# A helical minibinder against a PTS EIIA type-4 domain

An isoleucine near the end of a target helix distinguishes this site: three side chains of the starting binder gather around it, and a fourth hydrogen-bonds to its backbone. The target is a PTS EIIA type-4 domain-containing protein from unclassified candidate division KSB1, and the binder has 85 residues. Every structure and effect described here is computed, with no experiment to confirm it.

Target sequence: MIGGIVVTHGPIASAAIEAAETILGETKNIHPVTTTNSSLKSVIQELEDIISRNNRDQGLIIMVSLKGGTCWNSAVSVARQHKNVEVVSGVNLPMIISFLTKRDVLPLGELAETIRNNGIRGIDRA

Starting binder: NPIVRRFRREARRLRRAWDRSGHPDHAIPVALYYIRQDIDEAARLAAAIAASGSGSSSRRNRRIFRRLARSIERQLRRVRRRLRQ

Structure prediction before any mutation:
């Protein structure tokens, strides 16, 4: 099963995963990372630890909240060291829901593009 | 496509049951909203399969359709179970 990491400033990652679990039921192999008061090195190490325990043959997607900071820079740095790790920014609940429902349907590269697009499609104005 | 039609019928039935029951779980209509999006994707795949014949892209689309259909089936079963609780 393709694994997931959600990386945010503050406790948003665990709250978002919990909200997705409320909507979809039980979730597996999706991991929150919080960067509050963390150095770049410390966040990279936490990501490497999760990947070492959870990145099987099918790969892993790191979903980060924002570009231009520690979340993005740590994720991109880690992804360069692994052949089967993708990074997507702008994580939101539609993206996480798409990840959880499509990770058994699509191979890694197509999954990364699909969840990006579904995250965007989940943003609308009434 | 008969599988897609069955999924649409089931999703509509489950939404109506939730509406009528006063069930307190407001995550159920959200789950059904996303299930409907997956059903629409499956319908687009079914149409593409019907249009394309037997080529390699058609084999890929049939594989994805089967996996998506299994995912939709699991999601519908979870909603059914939650409505009974």
């Amino acid at each position: 099963m393709i694994g997931g990491i959600v990386v945010t400033h503050g406790p948003i990652a665990s709250a978002a995963i919990e909200a997705a679990e409320t909507i979809l039921g039980e979730t597996k192999n999706i991991h929150p990372v919080t960067t509050t008061n963390s150095s770049l090195k410390s966040v990279i190490q936490e990501l490497e630890d999760i990947i070492s325990r959870n990145n099987r043959d099918q790969g892993l997607i790191i979903m980060v909240s924002l570009k231009g900071g520690t979340c993005w820079n740590s994720a991109v740095s880690v992804a360069r060291q692994h052949k089967n790790v993708e990074v997507v920014s702008g994580v939101n609940l539609p993206m996480i829901i798409s990840f959880l429902t499509k990770r058994d349907v699509l191979p890694l590269g197509e999954l990364a593009e699909t969840i990006r697009n579904n995250g965007i499609r989940g943003i609308d104005r009434a | 496509n008969p599988i897609v039609r069955r999924f649409r019928r089931e999703a509509r039935r489950l939404r109506r049951a939730w509406d009528r029951s006063g069930h307190p779980d407001h995550a159920i209509p959200v789950a059904l909203y996303y299930i409907r999006q997956d059903i629409d994707e499956a319908a687009r795949l079914a149409a593409a399969i019907a249009a394309s014949g037997s080529g390699s892209s058609s084999r890929r689309n049939r594989r994805i359709f089967r996996r998506l259909a299994r995912s939709i089936e699991r999601q519908l079963r979870r909603v059914r179970r939650r409505l009974r609780q």

The binder's second helix meets target Thr22, Ile23, Ile97 and Lys102. Its third runs from target Glu110 past Leu106, Val105 and Thr101 to the backbone of Thr22 and Ile23. Each mutant is built from, and compared with, the working design, meaning the best so far.

## The nonpolar contacts of helices 2 and 3

Per the model, p.Tyr34Leu probably lowers affinity for the target. Both side chains, on binder helix 2, rest against target Ile97, but the mutant loses the contact between binder Gln75 and target Thr101. Leucine may fill this space less well than a broad aromatic ring. Tyrosine stays.

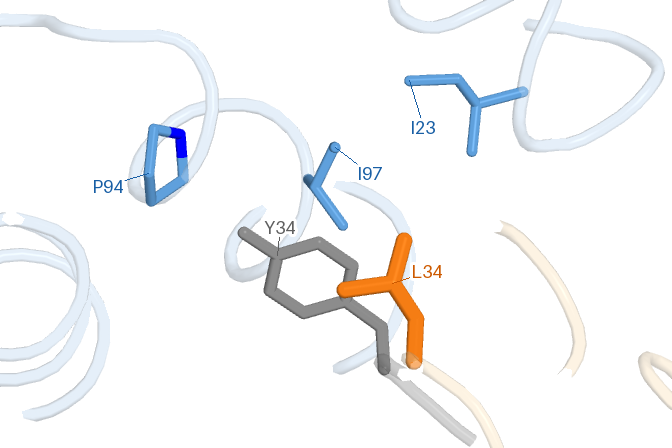
The p.Tyr34Leu replacement beside target Ile23, Pro94 and Ile97, with the old side chain gray, the new one orange and target residues blue. Dashes in these pictures mark polar contacts in a single prediction; the discussion ignores those that don't recur across predictions.

Relative to the working design, p.Ile64Lys with p.Leu68Val makes the predicted interaction far weaker. On helix 3, Ile64 normally covers target Leu106, while Leu68 lies against target Lys102 and Val105. The mutant cannot be placed reliably on the target. Adding charge to a nonpolar patch and shortening a neighboring side chain could each do harm, and both are dropped.

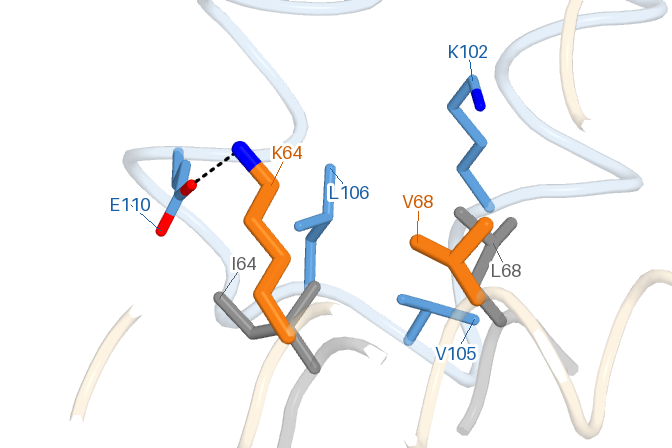
The p.Ile64Lys and p.Leu68Val replacements near target Lys102, Val105, Leu106 and Glu110.

The mutant carrying p.Ala31Phe and p.Arg60Tyr is judged far worse in predicted binding and is discarded. Ala31, on helix 2, sits against target Ile23, and Arg60, on helix 3, forms a salt bridge with target Glu110. With no dependable model of the new complex, crowding by phenylalanine and loss of the charge pair both remain possible causes.

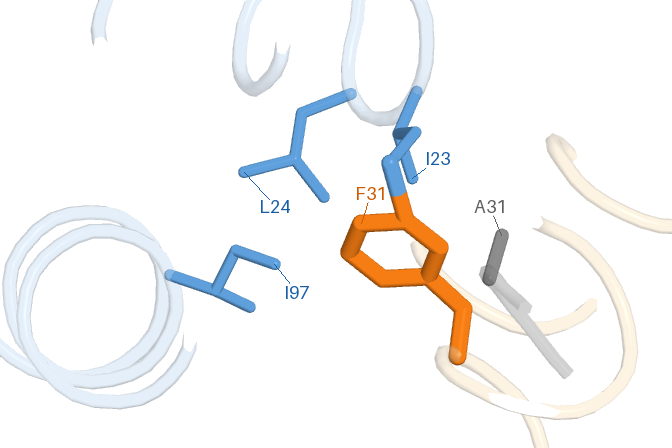
The p.Ala31Phe replacement near target Ile23, Leu24 and Ile97.

## The C-terminal stretch of helix 3

Together, p.Arg74His and p.Gln75His probably leave modelled affinity about where it is. Arg74's salt bridge with target Asp104 gives way to a histidine that only grazes target Glu26. His75 keeps the contact with target Thr101, and binder Arg78 gains one with target Gly25. Losses and gains may cancel, and the working design stands.

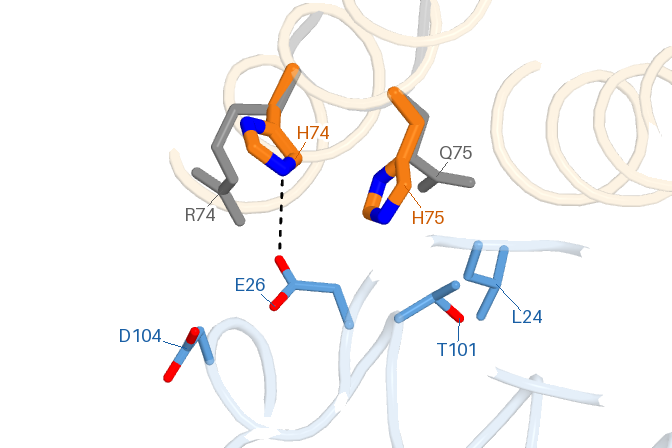
The p.Arg74His and p.Gln75His replacements with target Leu24, Glu26, Thr101 and Asp104.

Combining p.Gln75Glu with p.Arg82Phe makes the predicted interaction much weaker, so neither is kept. In the working design, Gln75 touches target Thr101 and Arg82 donates hydrogen bonds to the backbone of target Thr22 and Ile23. The mutant's position is uncertain. A phenyl ring cannot donate those bonds, and glutamate adds negative charge to a face bearing target Glu26 and Asp104, so either could be responsible.

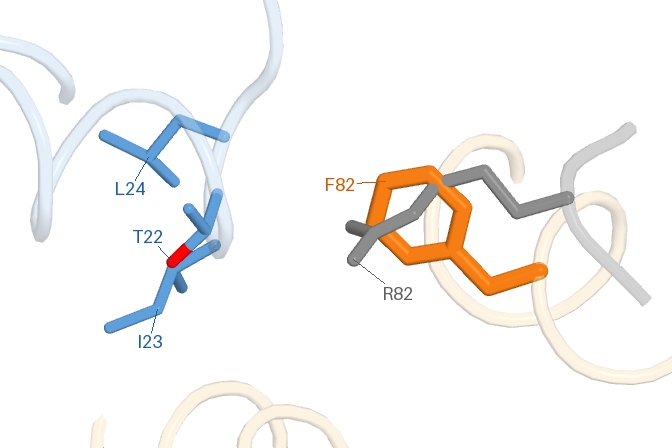
The p.Arg82Phe replacement beside target Thr22, Ile23 and Leu24.

The p.Gln75Arg mutant is judged better in predicted binding and becomes the working design. Arginine lies against target Thr101 as glutamine does, while binder Ser71 loses its hydrogen bond to that residue's backbone. The contacts alone do not explain the gain, though a longer, positive side chain may suit the acidic residues in this region.

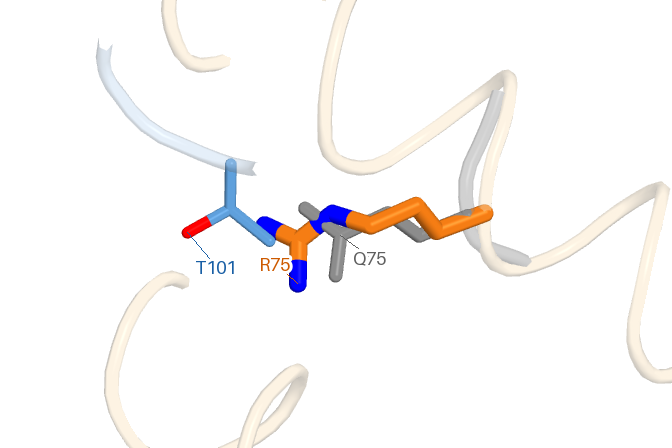
The p.Gln75Arg replacement next to target Thr101.

## Facing target Ile97 and Leu106

Per the model, p.Tyr34Trp with p.Ile64Ala probably lowers affinity sharply. The original residues cover target Ile97 and Leu106 respectively, and the mutant has no convincing bound arrangement. Tryptophan may be too bulky, alanine too small, or both. The pair is set aside.

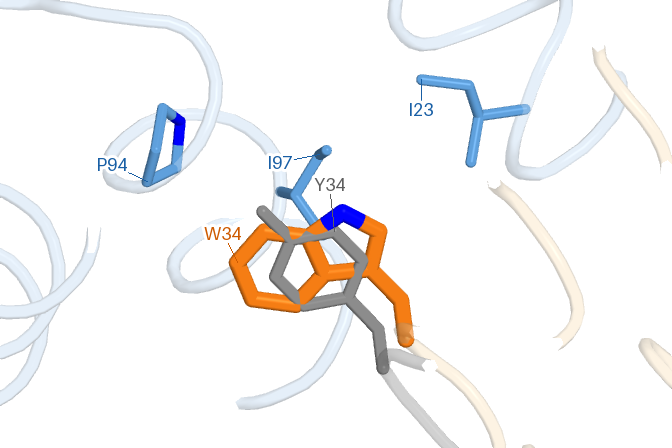
The p.Tyr34Trp replacement among target Ile23, Pro94 and Ile97.

Relative to the working design, p.Ile64Gly makes the predicted interaction far weaker. Again the binder cannot be placed with confidence, and here a single replacement is responsible. Glycine removes the side chain that covers target Leu106 and also tends to destabilize helices, so packing and the shape of helix 3 may both suffer. The mutant is rejected.

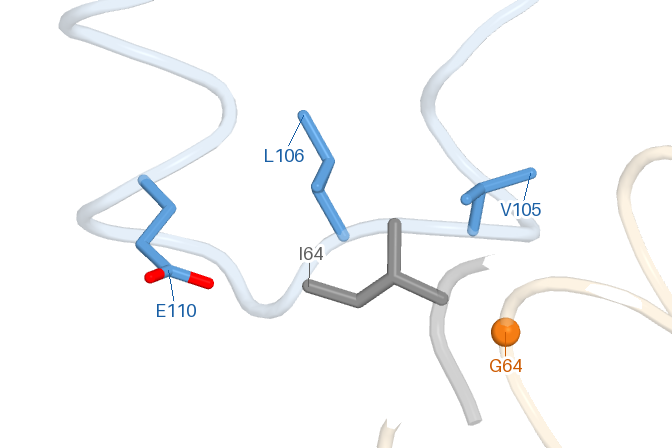
The p.Ile64Gly replacement opposite target Val105, Leu106 and Glu110.

## Around target Arg121, Leu106 and Ile23

Predicted binding is judged better for p.Gln37Asp, which is carried forward. Gln37, on helix 2, makes only a glancing contact with target Arg121, whereas aspartate forms a salt bridge with it. Giving this positive side chain a negative partner is the likely source of the gain.

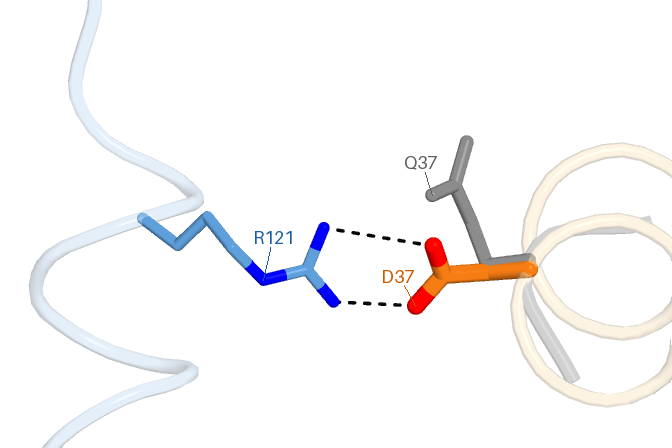
The p.Gln37Asp replacement facing target Arg121.

The model suggests that p.His26Arg with p.Ile64Val probably boosts affinity, and both join the working design. Binder position 26, in a loop, makes no lasting target contact with either side chain. Val64 keeps isoleucine's contact with target Leu106, so a somewhat smaller branched hydrocarbon appears sufficient. The contacts do not reveal why the pair helps, or which replacement matters.

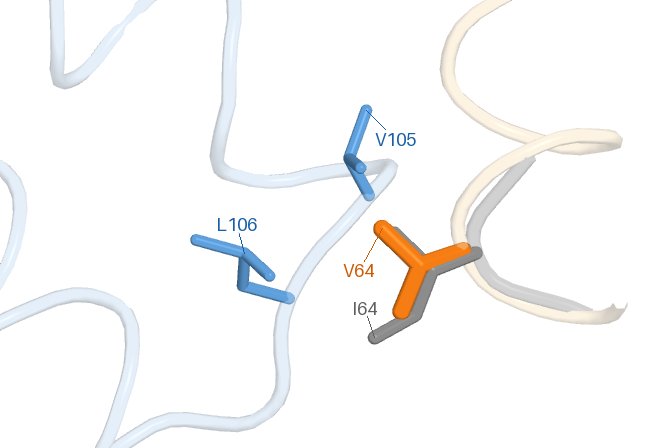
The p.Ile64Val replacement beside target Val105 and Leu106.

Pairing p.Ile3Leu with p.Val30Ala makes the predicted interaction neither stronger nor weaker. Binder position 3, on helix 1, has no consistent target contact before or after. On helix 2, Ala30 still touches target Ile23 as valine does, suggesting that a methyl group can reach far enough. The working design is unchanged.

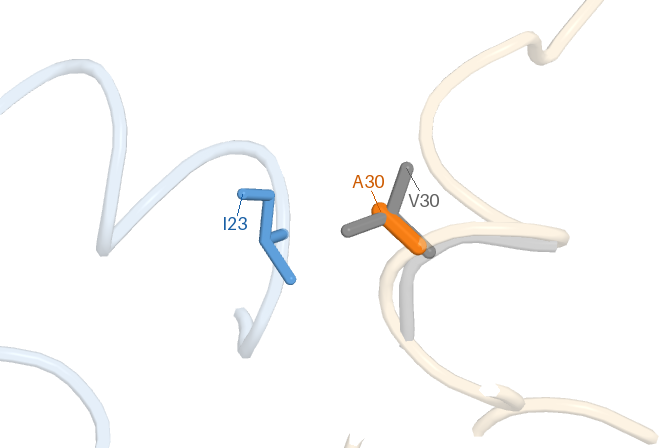
The p.Val30Ala replacement against target Ile23.

## Opposite target Glu110

The p.Arg60Leu mutant is judged worse in predicted binding and is dropped. Arginine's salt bridge with target Glu110 disappears, and leucine finds no stable contact in return. A hydrocarbon can offer a carboxylate neither charge nor a hydrogen bond, which plausibly accounts for the loss.

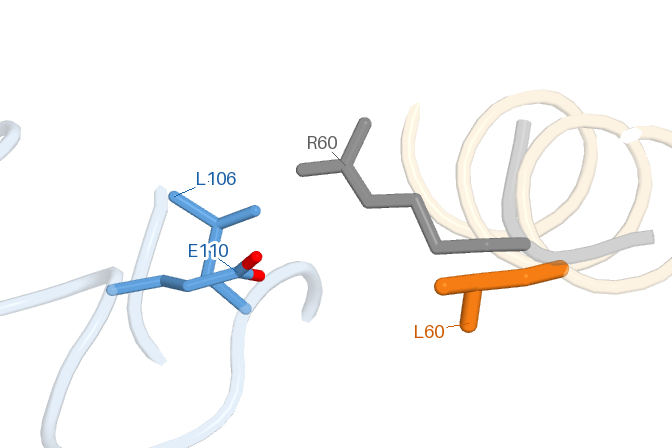
The p.Arg60Leu replacement near target Leu106 and Glu110.

Per the model, p.Arg60His probably does not alter affinity. Histidine trades the salt bridge for a hydrogen bond to the same target Glu110. Read alongside leucine, this suggests that the glutamate needs a polar partner within reach, though not necessarily a full charge. Arg60 remains.

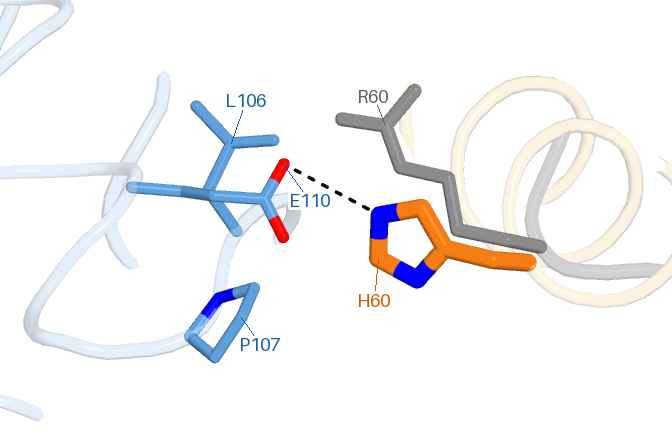
The p.Arg60His replacement with target Leu106, Pro107 and Glu110.

## Helix 1 and the surface around target Ile23 and Ile97

Relative to the working design, p.Ala17Glu leaves the predicted interaction about equally strong. Neither side chain at this helix 1 position engages the target, so the added charge probably has little to act on. It is not adopted.

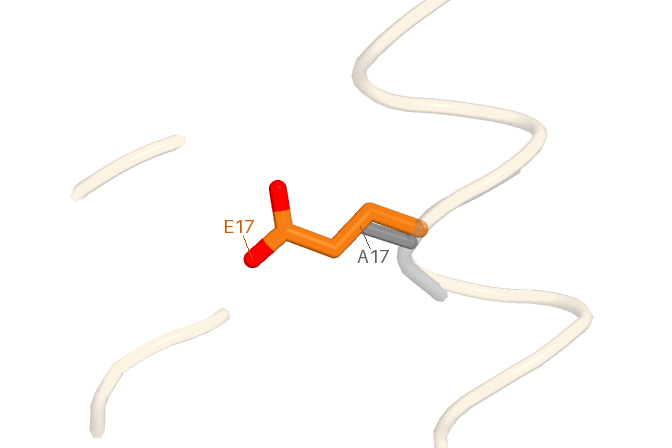
The p.Ala17Glu replacement, with no target residue close enough to draw.

The p.Tyr34Gln mutant is judged far worse in predicted binding. Glutamine still touches target Ile97, so merely keeping that contact is not enough. An amide is likely a poor match for this nonpolar surface, and since leucine also falls short, the ring's size and shape may matter as well. Tyr34 is retained.

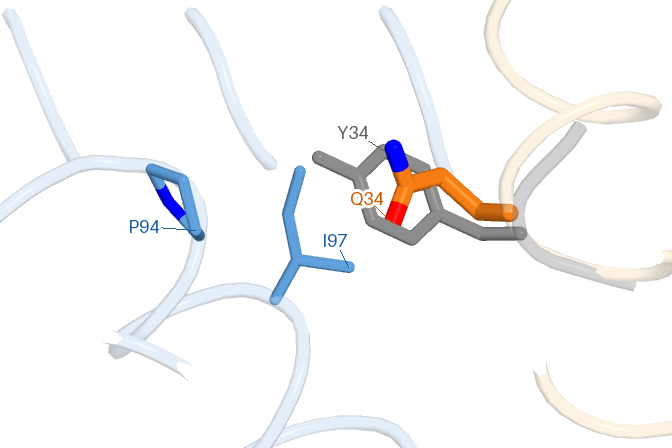
The p.Tyr34Gln replacement beside target Pro94 and Ile97.

Together, p.Arg78Phe and p.Arg82His probably lower modelled affinity. At this stage both helix 3 arginines hydrogen-bond to the target backbone, Arg78 at Leu24 and Arg82 at Thr22 and Ile23. Phe78 instead leans on target Leu24 and Gly25, His82 holds no regular contact, and binder Ala27 loses touch with target Thr22. Long hydrogen-bond donors seem to suit the carbonyls at this helix end, although the two effects cannot be separated. Both arginines stay.

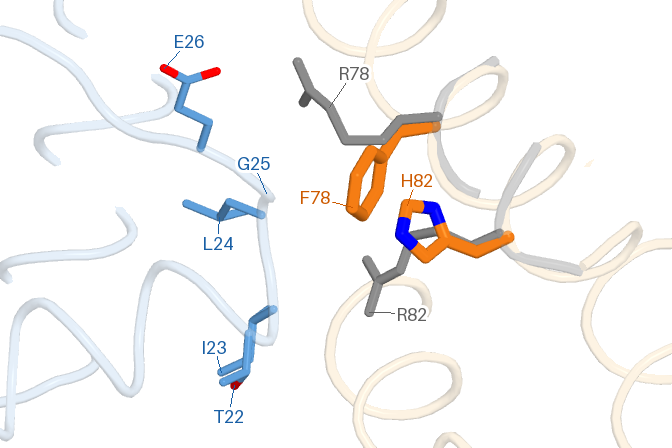
The p.Arg78Phe and p.Arg82His replacements along target Thr22, Ile23, Leu24, Gly25 and Glu26.

Relative to the working design, p.Arg15Gln with p.Val30Ala makes the predicted interaction stronger, and both are kept. Binder position 15, on helix 1, has no persistent target contact in either form, and Ala30 preserves the contact with target Ile23. The same alanine gives no gain when paired with p.Ile3Leu, which hints at a role for Gln15, but neither is tested alone and the contacts leave the improvement unexplained.

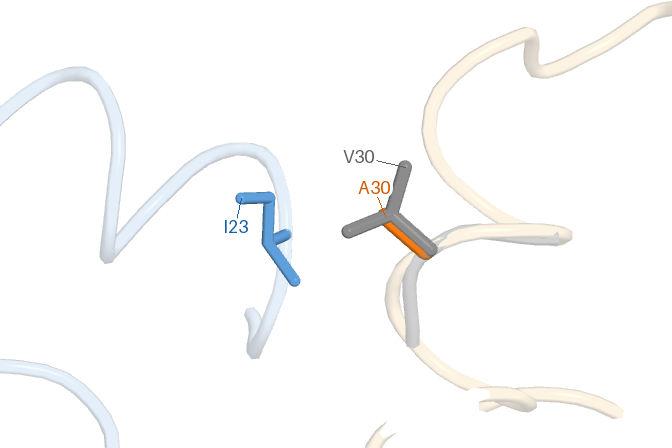
The p.Val30Ala replacement next to target Ile23.

## The assembled interface

The best design overall carries p.Arg15Gln, p.His26Arg, p.Val30Ala, p.Gln37Asp, p.Ile64Val and p.Gln75Arg. It is predicted to bind far better than the starting design, with a confidently modelled interface.

Final binder: NPIVRRFRREARRLQRAWDRSGHPDRAIPAALYYIRDDIDEAARLAAAIAASGSGSSSRRNRRVFRRLARSIERRLRRVRRRLRQ

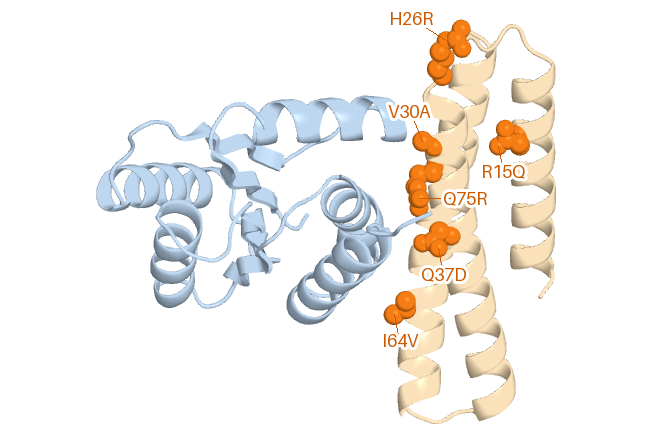
The whole final complex, with the target pale blue, the binder pale orange and side chains that differ from the start as orange spheres.

## What this target wants from a binder

The predictions favor close nonpolar packing supported by matched polar partners. Binder position 34 does best with tyrosine against target Ile97, and position 64 with a branched hydrocarbon, valine or isoleucine, against target Leu106. Small side chains at binder positions 27, 30 and 31 cover target Thr22 and Ile23, while binder Arg67 and Leu68 lie on target Val105.

Among polar positions, the predictions favor binder Asp37 opposite target Arg121, arginine or histidine at binder position 60 for target Glu110, and binder Arg75 over target Thr101. The final design also keeps salt bridges from binder Asp38 to target Lys102 and from binder Arg74 to target Asp104, plus hydrogen bonds from binder Arg82 to the backbone of target Thr22 and Ile23. None of these three is tested alone, and the Arg74 bridge is lost in one mutant at no net predicted cost.

The clearest things to avoid in the binder are glycine at 64, glutamine or leucine at 34, and leucine at 60. Bulky rings at 31, lysine or alanine at 64, and removal of Arg82 also deserve caution, though the evidence against them comes only from paired replacements.